User: How does an antibody grip a surface where greasy side chains lie among charged ones, which are costly to bury without a partner? The target is valyl-tRNA synthetase from Ectothiorhodospiraceae, possibly just one domain.

Target: MKMSLDGADGTYRIQGYADGEIRINDVRYGQSLLVAPDTLITEWGPTSLEAVGRTDFKPVHELDPEVVLLGTGARQIFPSRELMLGMFESGIGLEVMDTASACRTYNVLMSEGRRVVAALIIDQGR

Starting antibody Fv: VH: QVQLVQSGAEVKKPGASVKVSCKAFGYTFDDYLIHWVRQAPGQGLEWVGWIFPEIDTTRYAQKFQGRVTMTRDTSISTAYMELSRLRSDDTAVYYCARNLDLPTLSLDSWGQGTMVTVSS VL: DIQMTQSPSSVSASVGDRVTIACQASQYIISSLNWYQQRPGKAPQLLIYAADKLQSGVPSRFSGSGSGTDFTLTINSLQPEDFATYYCQQYLMKPPTFGGGTKLEIK

Predicted structure:
Amino acid sequence: MKMSLDGADGTYRIQGYADGEIRINDVRYGQSLLVAPDTLITEWGPTSLEAVGRTDFKPVHELDPEVVLLGTGARQIFPSRELMLGMFESGIGLEVMDTASACRTYNVLMSEGRRVVAALIIDQGR
Amino acid sequence: QVQLVQSGAEVKKPGASVKVSCKAFGYTFDDYLIHWVRQAPGQGLEWVGWIFPEIDTTRYAQKFQGRVTMTRDTSISTAYMELSRLRSDDTAVYYCARNLDLPTLSLDSWGQGTMVTVSS
Amino acid sequence: DIQMTQSPSSVSASVGDRVTIACQASQYIISSLNWYQQRPGKAPQLLIYAADKLQSGVPSRFSGSGSGTDFTLTINSLQPEDFATYYCQQYLMKPPTFGGGTKLEIK
């Protein structure tokens, strides 16, 4: 599901990440998502880094970000070379980190007015 | 051991073009980006662009868009940078450099540099 | 573009000294920062990548620290071969940009 903030000065802020849930603007999300200052895509699809393919990043490219933060779950795991090259070819900066770190970094870049997308993976199973 | 060997110094007049080569040794050429960075006399470093040899994909700094072309010949592990419509402020040492591993843009091996002098 | 400001622009020091060089980004760059050493007449060489990771073959007297906008290169116990110009470079945002350099001279 894609949601956009309409004409407001408001932005999507990540208020917390705990127990497999991300809290954004007082709503909790238990599944992997894409968040940008004016756009939230709550059913992004991938449940693990291994499940991420180039087509999963099509919505990211359509948002035309300066930088993408890839949150890979509980710990930092680098994606495939193919995925990284796809982002690089588009001229989009890519940083890879655990999901908790990605949440904090997103808020900093968003507060600076940067065109940032956080692609946040939440593992649903153990 | 990784090594990048560049072509020799060039002296050009304004309006001409120059093509600098960068031959790679000691690694799989196709697998790593090659950056071009220049340094005018007494000045700092300026990024010109990169090429990814595997898929012949390039990206140029906006300042050089329309004047620079980066190419490669994978059969001889060589990258090229051509700069056209030269002017005196293009006088610089031009370096090629290999990118470490993505996602960083960290230049872990550099060529020896090619001095390009543009004088009237 | 992200501007990278180095300070000081030059520093004089003696063999054995500890030297610290600062680099400040005009915008938040996480830890997406490299340090290079350039000896006179030579190509730059990578020292530190990702703010604090030592490149293979670089002596352990070199270290990097910082995150966000403020970064530091530290050289413990200077050696004669360390007298050079040092550049920082960010890679979070295009284009990658370099600092203006810090020249380290022997006292």
């Amino acid at each position: 599901m894609k949601m956009s903030l309409d004409g407001a000065d408001g932005t999507y802020r990540i208020q917390g990440y705990a127990d497999g849930e991300i809290r954004i603007n007082d709503v909790r999300y238990g599944q992997s998502l894409l968040v940008a200052p004016d756009t939230l895509i709550t059913e992004w699809g991938p449940t693990s880094l291994e499940a991420v393919g180039r087509t999963d990043f099509k919505p990211v490219h359509e948002l035309d970000p300066e930088v993408v933060l890839l949150g890979t779950g509980a710990r930092q795991i680098f994606p495939s070379r193919e995925l990284m090259l796809g982002m690089f070819e588009s001229g989009i900066g890519l940083e890879v980190m655990d999901t908790a770190s990605a949440c904090r970094t997103y808020n900093v870049l968003m507060s600076e007015g940067r065109r940032v997308v956080a692609a946040l993976i939440i593992d649903q199973g153990r | 051991q990784v090594q990048l060997v560049q072509s020799g110094a060039e002296v050009k007049k304004p309006g001409a073009s120059v093509k600098v080569s960068c031959k790679a040794f000691g690694y799989t050429f196709d697998d790593y980006l090659i950056h071009w960075v220049r340094q005018a006399p007494g000045q700092g470093l300026e990024w010109v662009g990169w090429i990814f040899p595997e898929i012949d994909t390039t990206r140029y700094a906006q300042k050089f868009q329309g004047r620079v072309t980066m190419t490669r010949d994978t059969s001889i592990s060589t990258a090229y940078m051509e700069l056209s419509r030269l002017r005196s402020d293009d006088t610089a040492v031009y370096y090629c450099a290999r990118n470490l591993d993505l996602p960083t843009l960290s230049l872990d091996s550099w060529g020896q540099g090619t001095m390009v002098t543009v004088s009237s | 573009d992200i501007q990278m400001t180095q300070s000081p622009s030059s520093v004089s020091a003696s063999v054995g000294d500890r030297v610290t060089i600062a680099c400040q980004a005009s915008q938040y760059i996480i830890s997406s920062l490299n340090w290079y050493q350039q000896r006179p007449g030579k190509a730059p060489q990578l020292l530190i990548y990702a703010a604090d990771k030592l490149q293979s073959g670089v002596p352990s007297r070199f270290s990097g620290s910082g995150s966000g906008t403020d970064f530091t290169l530290t050289i413990n116990s200077l050696q004669p071969e360390d007298f050079a110009t040092y550049y920082c470079q960010q890679y979070l945002m295009k284009p990658p940009t370099f600092g203006g350099g810090t020249k380290l001279e022997i006292k």

Reply: It must cover the hydrophobic patches while leaving the charges paired or in water. All structures and binding effects here are computed, not measured. Numbering is sequential along each chain, following no antibody scheme.

User: The first mutant is heavy-chain Ile55→Lys + Leu102→Met + light-chain Tyr28→Asn + Ile30→Gln. On the target, the original residues respectively touch Glu89; Met84, Leu85 and Phe88; Val108, Leu109 and Glu112; and Glu95 and Thr105. What happens to binding?

Reply: It probably deteriorates sharply, and no reliable complex emerges. Losing hydrophobic surface may be responsible, but no replacement can be singled out.

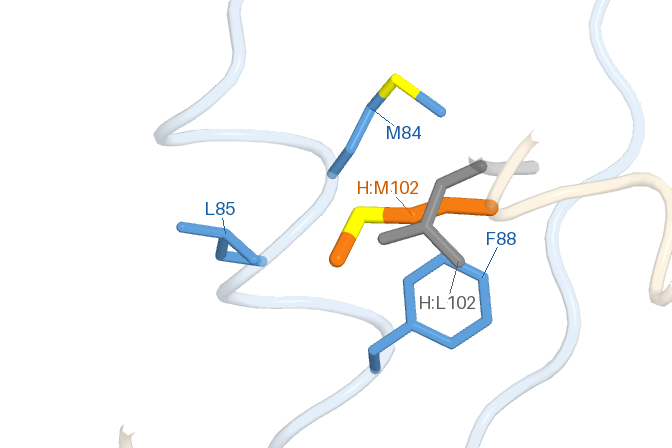
Heavy-chain Leu102→Met, old side chain gray and new orange, with target Met84, Leu85 and Phe88 in blue. The close-ups each come from a single predicted structure, whose polar contacts are dashed; the text follows the consensus of the predictions, so the two can differ.

User: Heavy-chain Thr57 rests against target Glu89. Would Thr57→Ser leave binding unaffected?

Reply: Yes, predicted binding is essentially unchanged. Lacking threonine's methyl, serine only grazes that glutamate. The starting design stays.

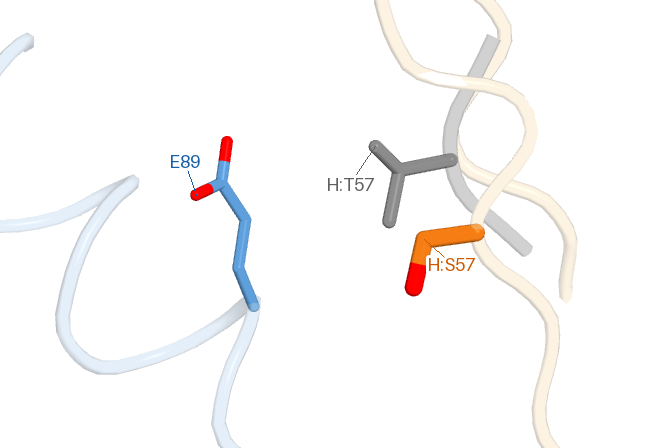
Heavy-chain Thr57→Ser with target Glu89.

User: Take heavy-chain Asp31→Glu + Trp50→Phe + Arg59→Lys + light-chain Tyr28→Leu. The heavy-chain originals contact target Arg81, Phe88 and the Glu89–Ser90 backbone respectively, while the tyrosine covers target Val108 and Leu109. Is binding lower or higher?

Reply: Much lower, by prediction, with no dependable binding geometry. These replacements look conservative, but together they may disturb too much of the fit.

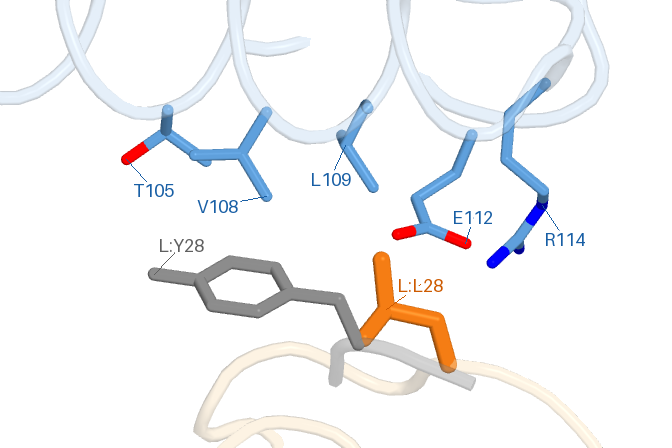
Light-chain Tyr28→Leu with target Thr105, Val108, Leu109, Glu112 and Arg114.

User: Heavy-chain Glu54, in CDR-H2, has no steady target contact. Does Glu54→Phe damage the interface?

Reply: Yes, binding likely suffers badly, and the antibody cannot be placed confidently. The contacts do not explain this, though the negative charge may complement nearby target Arg81.

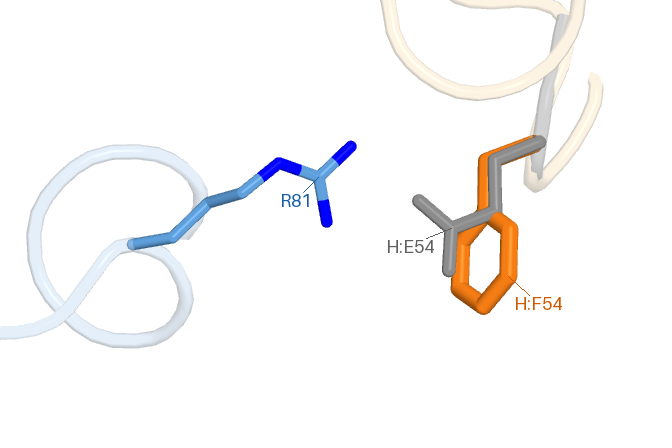
Heavy-chain Glu54→Phe, laid onto the earlier pose, with target Arg81.

User: Heavy-chain Pro103, in CDR-H3, sits against target Phe78, Met84 and Leu94. What happens with Pro103→Tyr?

Reply: Binding probably improves, making this the best design so far. Tyrosine lies against target Phe78, Pro79 and Met84 and hydrogen-bonds to the Pro79 backbone. A ring with a polar tip plausibly suits this hydrophobic patch edged by exposed backbone. Elsewhere, heavy-chain Asp31 gains a salt bridge to target Arg81, while heavy-chain Arg59 loses its hydrogen bond to target Glu89 and heavy-chain Leu102 leaves target Leu85.

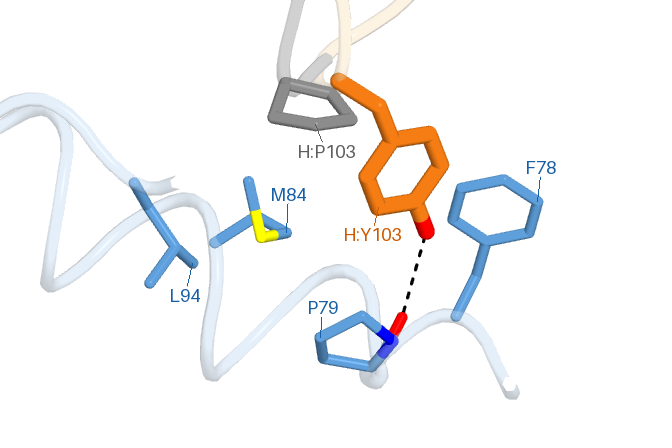
Heavy-chain Pro103→Tyr with target Phe78, Pro79, Met84 and Leu94.

User: On that background comes heavy-chain Leu33→Lys + Ile55→Leu + light-chain Tyr28→Arg + Ser32→Asn. The originals meet target Phe88, Glu89, the Val108 helix and Glu95 respectively. Is binding unaffected?

Reply: No, it is expected to drop steeply, with no trustworthy pose. Putting positive charges against hydrophobic patches is a plausible cause.

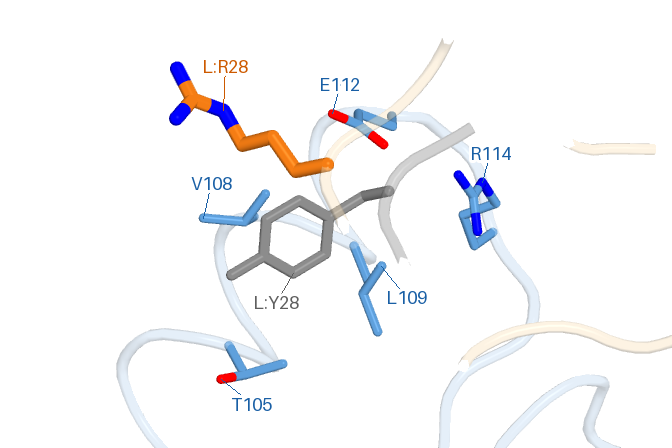
Light-chain Tyr28→Arg with target Thr105, Val108, Leu109, Glu112 and Arg114.

User: In the best design so far, heavy-chain Thr57 no longer has a steady contact. Is binding lower or higher after Thr57→Ser here?

Reply: Lower, in the prediction, so threonine stays. Serine again brushes target Glu89, which does not explain the decline. A replacement that is neutral in one background can cost something in another.

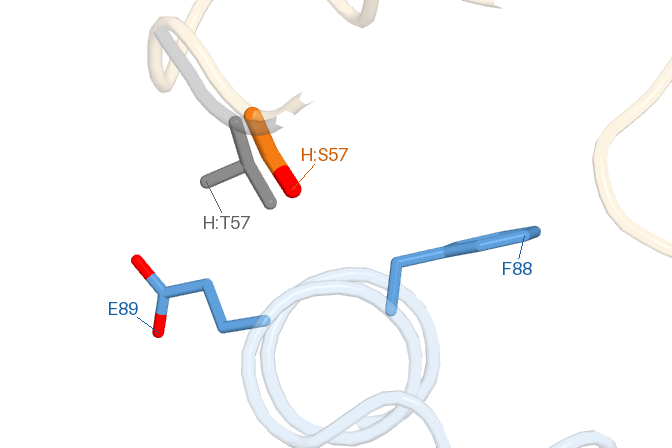
Heavy-chain Thr57→Ser with target Phe88 and Glu89.

User: Consider heavy-chain Thr57→Ala + Thr104→Val + light-chain Leu92→Phe + Met93→Leu. Neither threonine steadily touches the target. In CDR-L3, the leucine meets target Val67 and Glu95, and the methionine target Glu66 and Arg114. Is the interface damaged?

Reply: Yes, binding likely suffers greatly. The heavy-chain positions remain uninvolved. Phenylalanine touches target Glu95 and Leu109, the new leucine touches target Val67, and light-chain Tyr28 loses its backbone hydrogen bond to target Glu112. The bulkier ring may crowd this region, although its effect is not isolated.

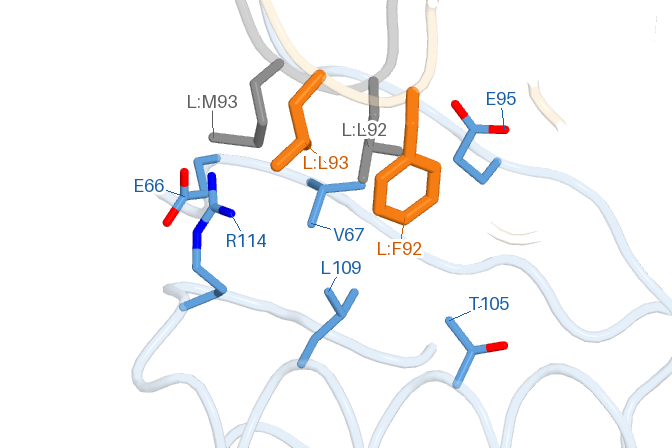
Light-chain Leu92→Phe + Met93→Leu with target Glu66, Val67, Glu95, Thr105, Leu109 and Arg114.

User: Next is heavy-chain Leu33→Tyr + Ile55→Leu + Leu105→Ile + light-chain Tyr91→Leu. Both original leucines press on target Phe88, the isoleucine meets target Glu89, and the tyrosine skims target Glu95. What happens?

Reply: Binding probably deteriorates severely, leaving no credible arrangement to inspect. Reshaping the pocket for target Phe88 may contribute.

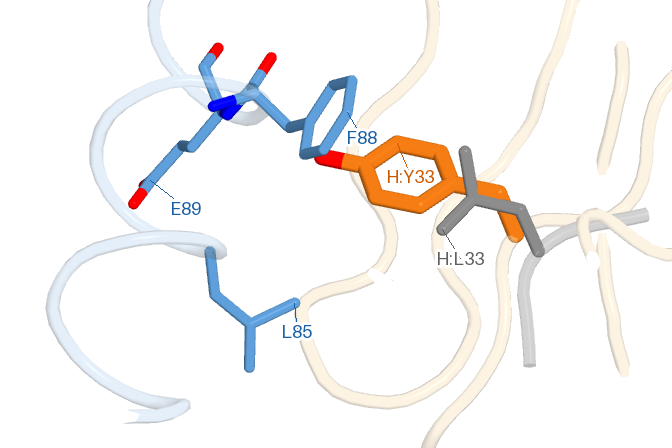
Heavy-chain Leu33→Tyr with target Leu85, Phe88 and Glu89.

User: Light-chain Leu92 lies across target strand residues Val67 and Glu95. Would Leu92→Lys leave binding unaffected?

Reply: No, predicted binding drops heavily and the pose becomes uncertain. Despite the nearby glutamate, this spot seems to need leucine's nonpolar shape more than an opposite charge.

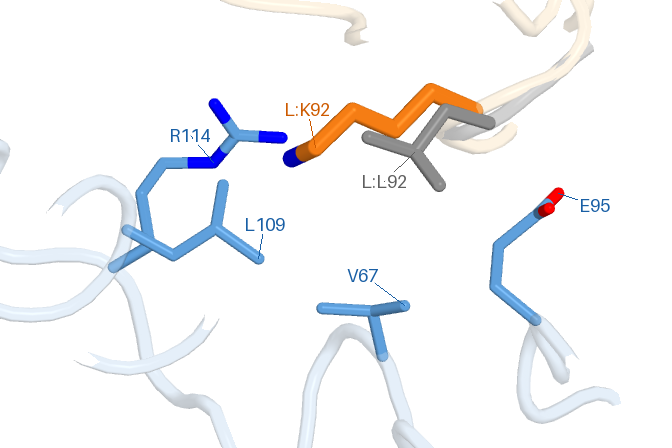
Light-chain Leu92→Lys, laid onto the earlier pose, with target Val67, Glu95, Leu109 and Arg114.

User: Light-chain Ser32, in CDR-L1, hydrogen-bonds to target Glu95. Is binding lower or higher after Ser32→Asn alone?

Reply: Higher, as modelled, and the replacement is kept. Asparagine bonds to the same glutamate, perhaps with better reach or geometry. The earlier mutant containing it probably suffered from its other replacements.

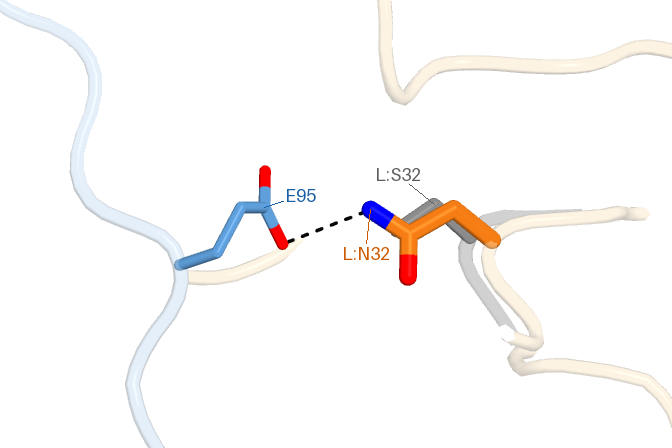
Light-chain Ser32→Asn with target Glu95.

User: Now take heavy-chain Thr104→Val + light-chain Lys53→Asn + Met93→Val + Pro96→Leu. Only the methionine has steady contacts, with target Glu66, Val67 and Arg114. Does this damage the interface?

Reply: No, it likely benefits binding, and all four are carried forward. Light-chain Val93 touches only target Glu66, and the others still make no steady contact. The contacts do not explain the gain, and no single replacement can take the credit.

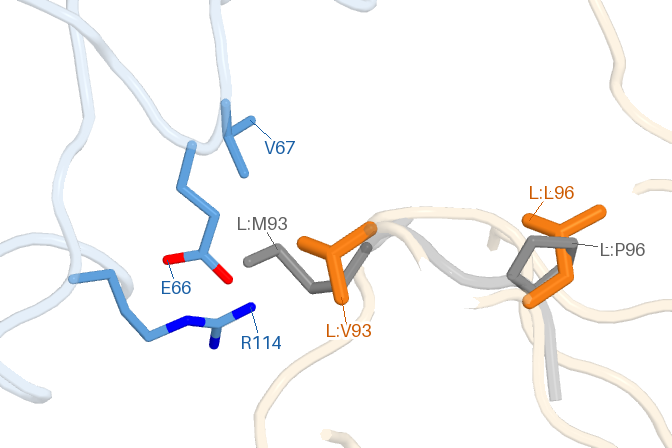
Light-chain Met93→Val + Pro96→Leu with target Glu66, Val67 and Arg114.

User: What happens with heavy-chain Trp50→Met + Ile55→Leu + Arg59→Pro + Leu102→Ile? The arginine grazes target Gly91. The others surround target Phe88, with the isoleucine also reaching target Glu89 and the leucine target Met84.

Reply: Binding probably deteriorates, and the antibody shifts. Methionine keeps target Phe88, while the other new residues all reach target Leu85 and its neighbours. However, heavy-chain Asp31 loses its salt bridge to target Arg81, and heavy-chain Leu33 leaves target Phe88. The new contacts apparently fail to repay those losses.

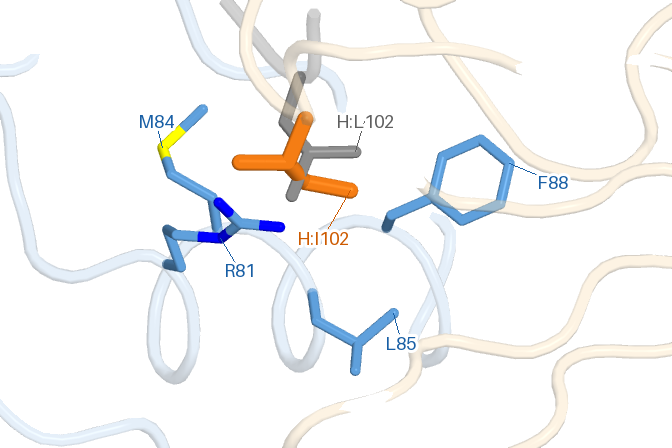
Heavy-chain Leu102→Ile with target Arg81, Met84, Leu85 and Phe88.

User: Consider heavy-chain Trp50→Asp + Arg59→Ser + light-chain Asn32→Leu + Val93→Tyr. The originals meet target Phe88, Gly91 (faintly), Glu95 and Glu66 respectively. Is binding unaffected?

Reply: No, computed binding drops sharply. Both heavy-chain positions disengage, and leucine touches target Glu95 without a hydrogen bond. Tyrosine spans target Glu66, Val67 and Arg114, but light-chain Leu92 loses its contacts and light-chain Tyr28 its backbone bond to target Arg114. Lost aromatic packing, lost hydrogen bonds and crowding could all contribute.

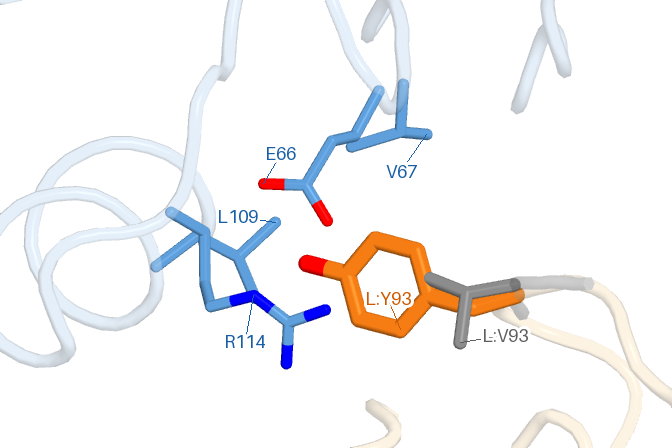
Light-chain Val93→Tyr with target Glu66, Val67, Leu109 and Arg114.

User: Light-chain Val93 rests on target Glu66. Is binding lower or higher after Val93→Ile?

Reply: Neither; it is predicted to be essentially the same. Isoleucine makes the same contact, so its extra carbon seems to add nothing. Valine stays.

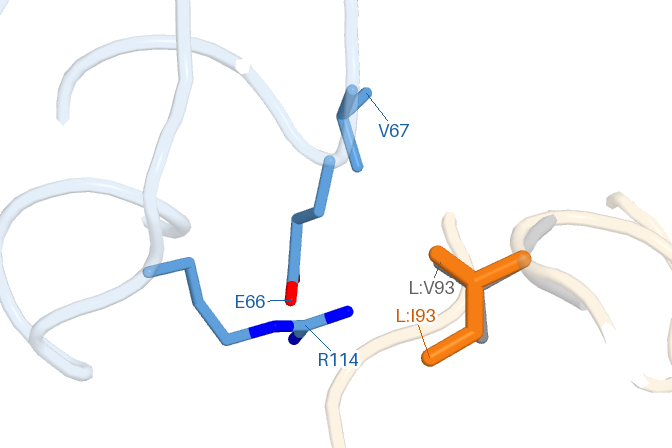
Light-chain Val93→Ile with target Glu66, Val67 and Arg114.

User: Which design is best overall?

Reply: The one carrying heavy-chain Pro103→Tyr + Thr104→Val + light-chain Ser32→Asn + Lys53→Asn + Met93→Val + Pro96→Leu. It is predicted to bind far better than the starting design, with a confidently modelled interface.

Final sequence: VH: QVQLVQSGAEVKKPGASVKVSCKAFGYTFDDYLIHWVRQAPGQGLEWVGWIFPEIDTTRYAQKFQGRVTMTRDTSISTAYMELSRLRSDDTAVYYCARNLDLYVLSLDSWGQGTMVTVSS VL: DIQMTQSPSSVSASVGDRVTIACQASQYIISNLNWYQQRPGKAPQLLIYAADNLQSGVPSRFSGSGSGTDFTLTINSLQPEDFATYYCQQYLVKPLTFGGGTKLEIK

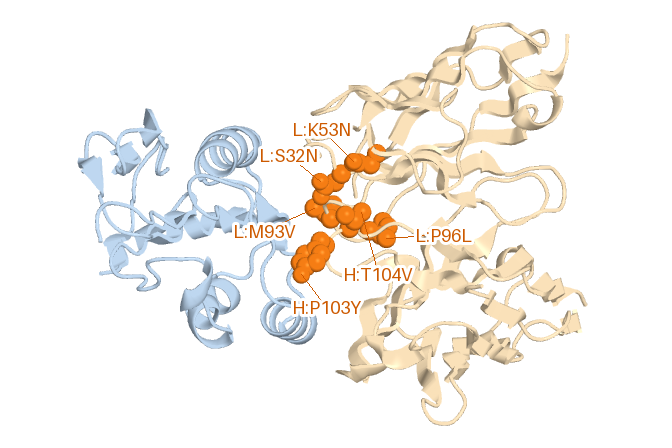
The final complex, target pale blue and binder pale orange, with side chains that differ from the start as orange spheres.

User: What does this target want from a binder?

Reply: The predictions favor a hydrophobic cradle for target Phe88, built from heavy-chain Leu33, Trp50, Phe52, Ile55 and Leu102. Beside it, heavy-chain Tyr103 combines aromatic packing with a hydrogen bond to the target's Pro79 backbone. Acidic side chains suit target Arg81, which forms salt bridges with heavy-chain Asp31 and Glu54 in the final model.

They also favor light-chain Tyr28 over target Val108 and Leu109, the amide of light-chain Asn32 at target Glu95, and light-chain Leu92 against target Val67. Valine or isoleucine suffices at light-chain position 93.

They disfavor phenylalanine at heavy-chain position 54, serine at heavy-chain position 57 and lysine at light-chain position 92. Less certainly, because those replacements came in groups, they argue against replacing light-chain Tyr28, putting aromatic rings at light-chain positions 92 and 93, and adding charge to the hydrophobic cradle or reshaping it.